The starting design is a nanobody directed at a multi-ubiquitin domain-containing protein, of which the target sequence may be a single domain. Both the structures and the binding effects described here come from computation, and none should be taken as a laboratory result.

Target sequence: MTEKHEHEHEHEHEHEHEHGKKLNHFFVDAKKYETAQTALTGAEIKAIAGVAANYQLFLEEEGDNPDKAIGDGEAVNLAERVKHFFAVPPATFGA

Starting nanobody: DVQLVESGGGLVQPGGSLRLSCAASGFTSSAAEMGWFRQAPGKEREFIGSIQWLDDTTFYAVSEKGRFTISRDNSKNTLYLQMNSLRPEDTAVYYCAAKVAVKRGKRSDYWGQGTLVTVSS

A model of the two together, with the target as the first chain:
């Protein structure tokens, strides 16, 4: 009654972006994994790779830079470049 | 460059207390674990305890339970060892150590130069 505004937004055009299967991929311990998400947390990366939750996740940095430890709640962008992770069991000095 | 510098050692009477510090630099995002060791004259280096850097889980050698406490200050990359009820057999050089991620899932161990603790009347 008050509004004749049709929701003829372009928001209805079904998002043709699906047809390209916008998959990002990454590696954990040299195995390839894929996701539709642009970012994942460390816990999510480990879950996709089937790695035990108590393993430590490391991201390989470029060049000679040391690996970066990735926390379980830390988001990692996967869309800008292919990233290589290593998941290792916790090591203790006393073990 | 990773550097570990211990401090707080010295002469203390039996039954006394001492807190050691280990200032760490050069690896804030790559640390996995830090810990304390000691070496008394003529003995092998002995593990005291350690802490996982990401979640603060601690481990202690069975022989040191109850007297020594490991803690850290996340904002300053500093590891502490609180030693209570000290005995002459605790006399040793105390070392801070860190396991630091380097490449491709490998870790390197780094050691400080040590701080001497002497427990004597």

Residues are numbered sequentially along each chain, without an antibody scheme. The binder's CDR3 runs along an acidic target loop, Glu60 to Asp67, while its Ser29 pairs backbones with target Ala69. Near the target's C-terminus, Phe93 rests among binder Glu33, Phe37, Phe47, Ala97 and Lys99. Binder Gln52 and Arg107 both hydrogen-bond to target Gln56. This design is the first running best, and each candidate is made from the running best and compared with it.

What does Ala101Val + Arg107Pro do?

It is predicted to destabilize the complex and is not kept. Binder Ala101 lies against target Phe58, and Arg107 hydrogen-bonds to target Gln56 and the Pro89 backbone. The candidate has no reliable modelled position. Proline cannot make arginine's bonds and valine may crowd its site, so either could be responsible.

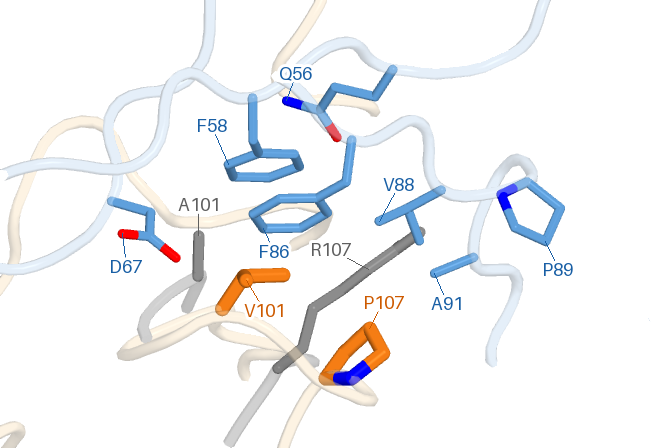
Ala101Val + Arg107Pro, with old side chains in gray, new ones in orange and target residues, including Gln56, Phe58 and Pro89, in blue. The close-ups each come from a single predicted structure, whose polar contacts are dashed; the discussion ignores those that don't recur across predictions.

How does Ser29Asp + Arg107Lys compare?

It is predicted to be tolerated, ranking about level, and the running best stays. Asp29 keeps the backbone bond to target Ala69, which needs no particular side chain. Lys107 loses arginine's hydrogen bonds and only grazes target Val88 and Pro89, suggesting that those bonds are dispensable in this setting.

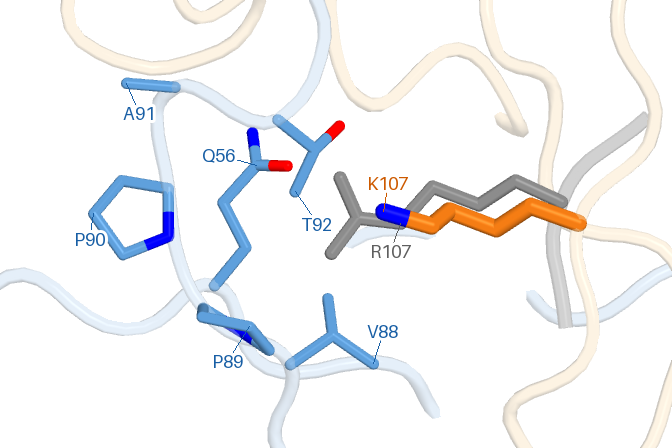
Arg107Lys beside target Gln56, Val88 and Pro89.

What comes of Ala101Gly + Gly105Tyr?

This candidate underperforms in silico and is dropped. It removes the methyl group that meets target Phe58 and puts a bulky ring where the binder backbone bonds to target Asp67. Added flexibility or crowding may disturb CDR3, but the new contacts are uncertain.

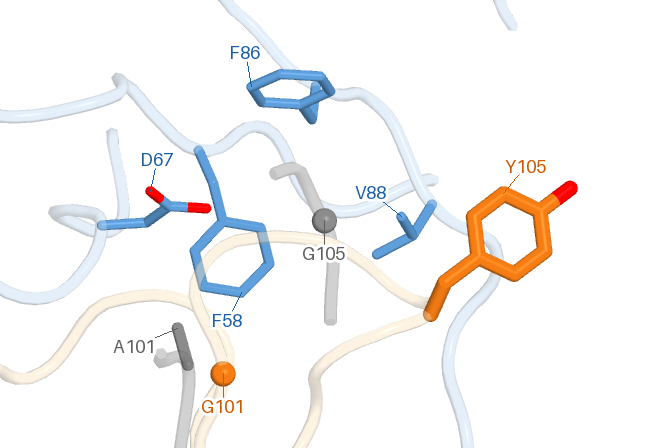
Ala101Gly + Gly105Tyr laid onto the earlier pose, near target Phe58 and Asp67.

How does Glu33Tyr + Asp109Trp fare?

It is a poorer predicted binder and is set aside. Binder Glu33 contacts target Thr92 and Phe93 and bonds to the latter's backbone, while Asp109 only brushes that phenylalanine. No dependable arrangement emerges for the candidate, perhaps because the aromatic replacements lack room.

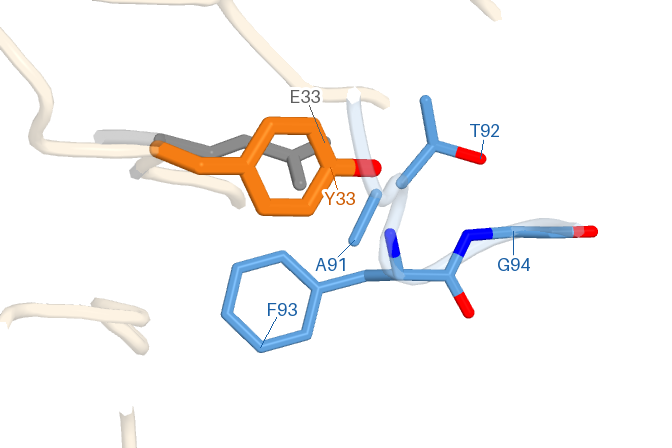
Glu33Tyr overlaid on the earlier pose, with target Ala91 to Gly94.

What about Glu33Val + Lys99Val?

The pair is predicted to be harmful, so the starting design remains. Both original side chains touch target Phe93, and Lys99 also meets target Ala91. Short, branched valines may fail to cover this surface, although the candidate cannot be placed well enough to tell.

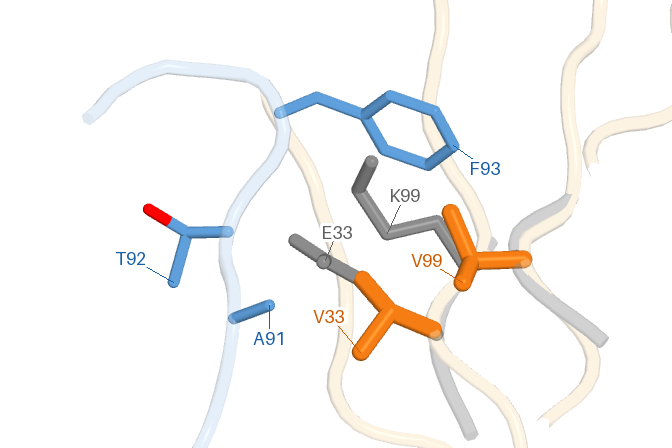
Glu33Val + Lys99Val on the earlier pose, beside target Ala91, Thr92 and Phe93.

What happens with Glu33Ala + Ser50Arg?

It is predicted to stabilize the complex and becomes the running best. Where Ser50 hardly reaches the target, Arg50 lies along target Thr92 and Phe93 and hydrogen-bonds to the backbones of Ala91 and Phe93. Ala33 keeps only faint contact, and binder Phe59 leaves target Thr92. Arginine suits exposed backbone carbonyls, and alanine may make space for it, but their contributions cannot be separated.

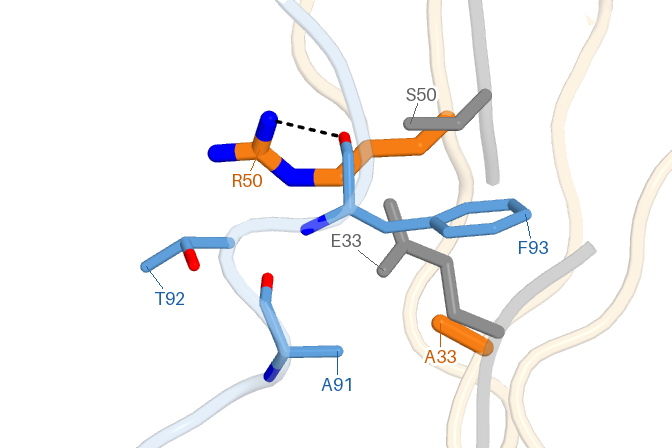
Glu33Ala + Ser50Arg with target Ala91, Thr92 and Phe93.

Where does Lys99Ile + Arg104Asn rank?

It is a far poorer predicted binder and is discarded. In the running best, Lys99 rests on target Ala91 and Phe93, while Arg104 forms a salt bridge with target Glu60 and leans on target Phe86. The candidate's placement is unresolved. Losing long, positive side chains against an acidic target is a plausible cause.

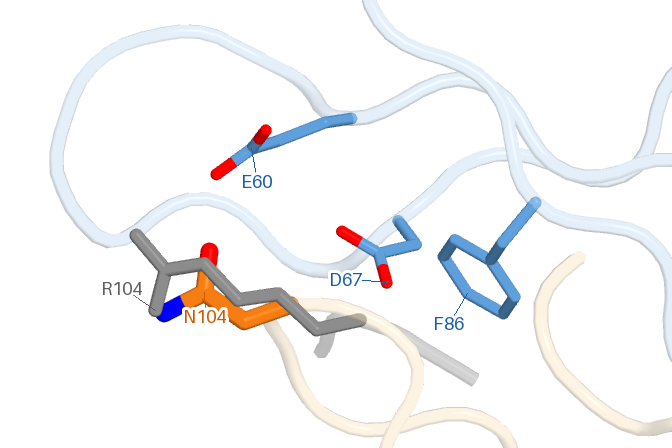
Arg104Asn near target Glu60, Asp67 and Phe86.

What is the effect of Lys103Thr + Arg107Lys?

It is predicted to be very damaging and is not carried forward. Binder Lys103 hydrogen-bonds to the backbones of target Glu61, Gly63 and Asn65, a span threonine is unlikely to match. No trustworthy pose results. Since Arg107Lys is tolerated in an earlier candidate, suspicion falls on position 103, though the background differs.

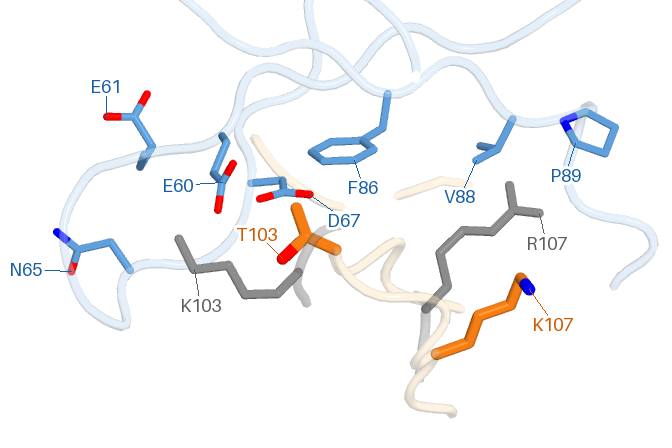
Lys103Thr + Arg107Lys laid onto the earlier pose, with target Glu61, Asn65, Val88 and Pro89.

How does Ala98Val + Arg104Asn turn out?

It underperforms badly in silico, without a settled position on the target, and is dropped. Binder Ala98 has only marginal contact with target Phe93. Asparagine again removes the charge that pairs with target Glu60, which points toward Arg104 mattering, though valine could also disturb the base of CDR3.

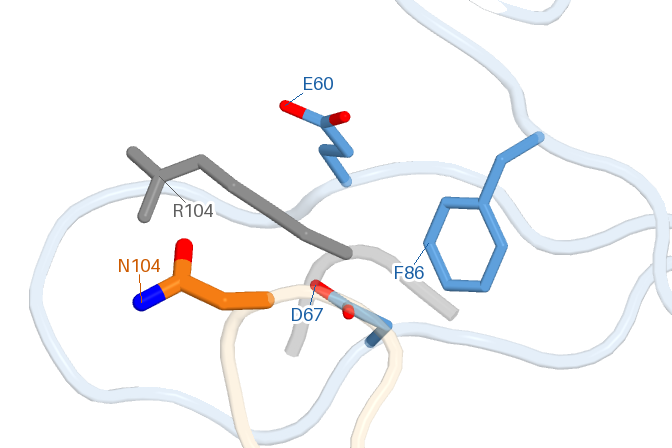
Arg104Asn with target Glu60, Asp67 and Phe86.

What does Ala31Ile + Leu54Thr do?

It outperforms the running best in silico and takes its place. Leu54 rests against target Gln56 and Ala69, whereas Thr54 hydrogen-bonds to Gln56, touches target Gly71 and pairs backbones with target Asp72. Position 31 only skims target Ala69 either way.

Elsewhere, binder Phe27 reaches target Pro66 and Lys99 bonds to the target Thr92 backbone. However, Arg50 loses its bond to target Phe93, Arg104 loses its salt bridge, and binder Asp55 approaches the like-charged target Asp72. The gains appear to outweigh these costs, though neither mutation can be credited alone.

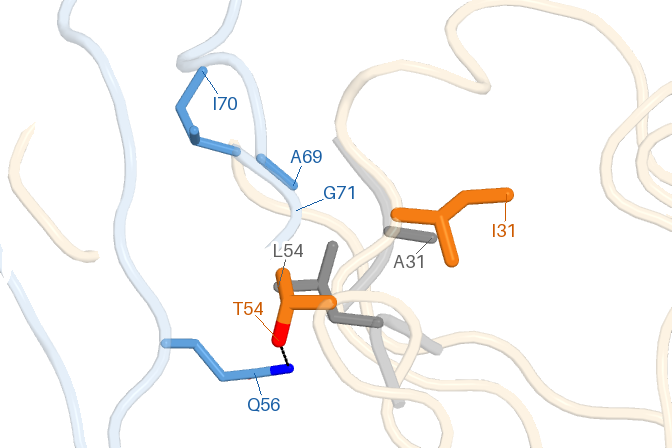
Ala31Ile + Leu54Thr beside target Gln56, Ala69 and Gly71.

What follows from Met34Ser + Lys103Val?

The pair is predicted to destabilize the complex greatly and is rejected. Lys103 now adds a salt bridge with target Asp67 to its bonds with the loop backbone, and valine's side chain can supply neither. Binder Met34 scarcely meets the target but may support the nanobody's core. The new contacts cannot be assigned reliably.

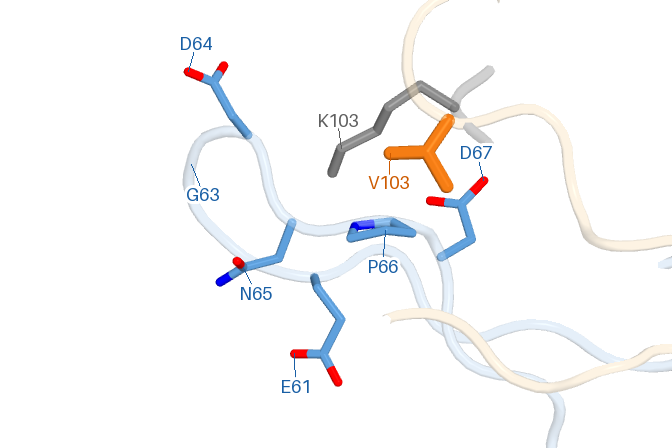
Lys103Val overlaid on the earlier pose, among target Glu61, Gly63, Asn65 and Asp67.

How does Ser30Asp + Arg50Gln compare?

It is predicted to be strongly harmful, and the running best stands. Binder Ser30 bonds to the backbone of target Asp67, and Arg50 to that of target Ala91. With no clear pose, the reasons are inferred: aspartate may be repelled by the acidic loop, and glutamine lacks arginine's reach and charge.

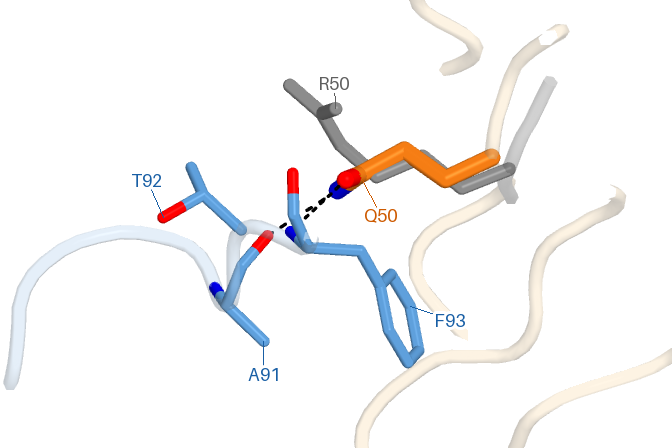
Arg50Gln next to target Ala91, Thr92 and Phe93.

What about Gln52Gly + Thr54Leu?

This is a much poorer predicted binder and is not kept. Gln52 hydrogen-bonds to target Gln56 and the Ala91 backbone and touches target Pro90, while glycine holds no lasting contact. Leu54 trades threonine's bonds for contact with target Gln56 and Ala69, and Arg50 shifts its backbone bond from target Ala91 to Phe93. Losing the glutamine's bridge between target segments is a likely cost, though it is not tested alone.

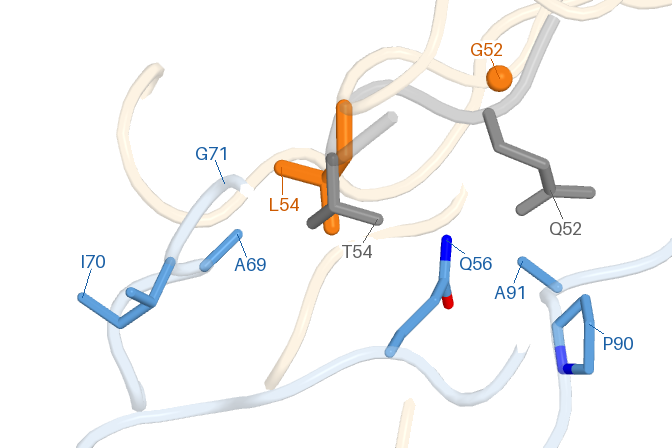
Gln52Gly + Thr54Leu with target Gln56, Ala69, Pro90 and Ala91.

How does Ala33Lys + Ala98Met fare?

It underperforms by a wide margin in silico and is set aside. Ala33 sits against target Phe93, with Ala98 at the edge of contact. The candidate's fit is undetermined, but longer side chains may crowd this pocket, and lysine brings a positive charge near binder Arg50.

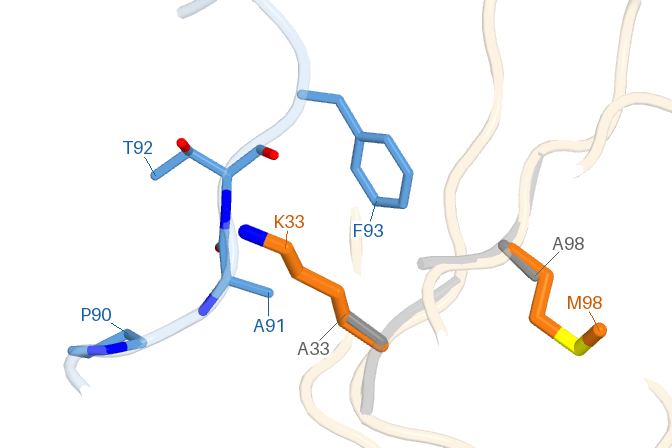
Ala33Lys + Ala98Met on the earlier pose, near target Pro90 to Phe93.

What comes of Phe27Tyr + Thr54Leu?

It is predicted to be highly advantageous and becomes the running best. Tyr27 keeps the ring contact with target Pro66 and adds a hydrogen bond to target Asn65, as its hydroxyl allows. Leu54 gives up threonine's bonds and settles against target Gln56 and Ala69, while binder Asp55 no longer sits close to target Asp72. The new bond and the eased repulsion may both help. Thr54Leu also appears in the much poorer candidate with Gln52Gly, so leucine alone guarantees no gain.

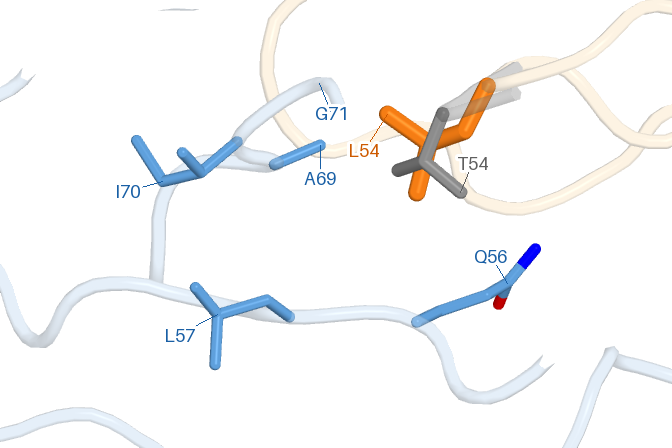
Thr54Leu beside target Gln56, Ala69 and Gly71.

What happens with Lys99Leu + Arg104Gly?

The pair is predicted to be severely damaging and is discarded. Leu99 still touches target Ala91 and Phe93 but loses the bond to the Thr92 backbone. Gly104 retains the backbone bond to target Asp67 while giving up target Glu60 and Phe86. Binder Arg50 and Ala97 stop pressing on target Phe93, and Lys103 loses its salt bridge. New contacts from binder Ala33, Phe37 and Phe47 to the target's tail apparently do not compensate.

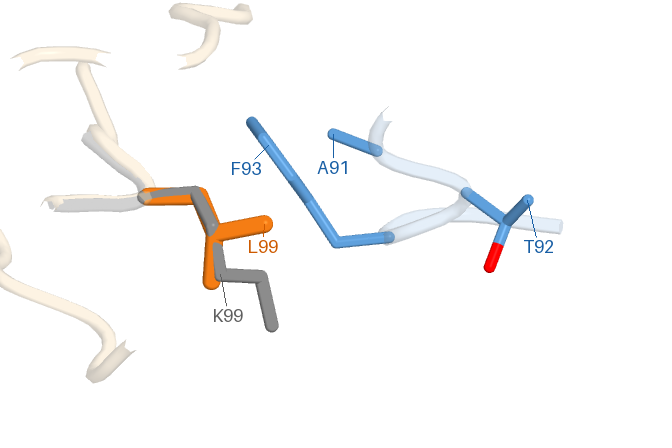
Lys99Leu with target Ala91, Thr92 and Phe93.

Where does Val102Lys + Lys103Glu rank?

It is predicted to destabilize the complex markedly and is not adopted. Val102 pairs backbones with target Asp67, which lysine could in principle also do. Glu103, however, would aim a negative charge at backbone carbonyls and acidic side chains. Repulsion is a reasonable inference, though no credible pose is available to confirm it.

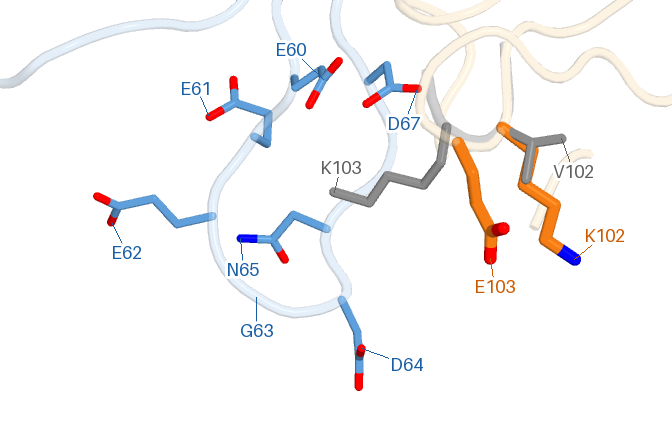
Val102Lys + Lys103Glu along the target loop, including Glu61, Asp64 and Asp67.

The best design overall carries Phe27Tyr + Ala31Ile + Glu33Ala + Ser50Arg, with its original Leu54 restored. It is a far better predicted binder than the start, and its interface is modelled with confidence.

Final nanobody: DVQLVESGGGLVQPGGSLRLSCAASGYTSSIAAMGWFRQAPGKEREFIGRIQWLDDTTFYAVSEKGRFTISRDNSKNTLYLQMNSLRPEDTAVYYCAAKVAVKRGKRSDYWGQGTLVTVSS

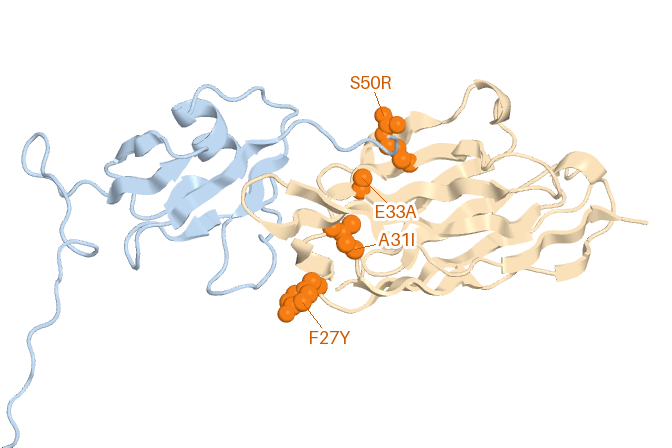
The whole final complex, with the target in pale blue, the binder in pale orange and side chains that differ from the start as orange spheres.

Along the target's acidic loop, the predictions favor long, positive binder side chains: Lys103 for the loop backbone and target Asp67, and Arg104 for target Glu60 and Phe86. Binder Tyr27 offers a ring to target Pro66 and a hydrogen bond to target Asn65, while binder positions 29 and 102 hold on through their backbones.

Around target Phe93, they favor a pocket of binder Phe37, Ala97, Lys99 and Arg50, with a small alanine at 33 accompanying the arginine. Binder Gln52 supplies a polar link between target Gln56 and Ala91. There appears to be more freedom at binder position 54, where leucine and threonine each occur in improved candidates, and at 107, where lysine is tolerated in one setting.

Because the mutations come in pairs, the cautions are inferences. The predictions argue against shortening or neutralizing binder residues 50, 99, 103 and 104, reversing the charge at 103, or stripping the side chain from 52. They also discourage adding bulk at 33, 98 or 105, replacing Ala101 with glycine or valine, and placing proline at 107.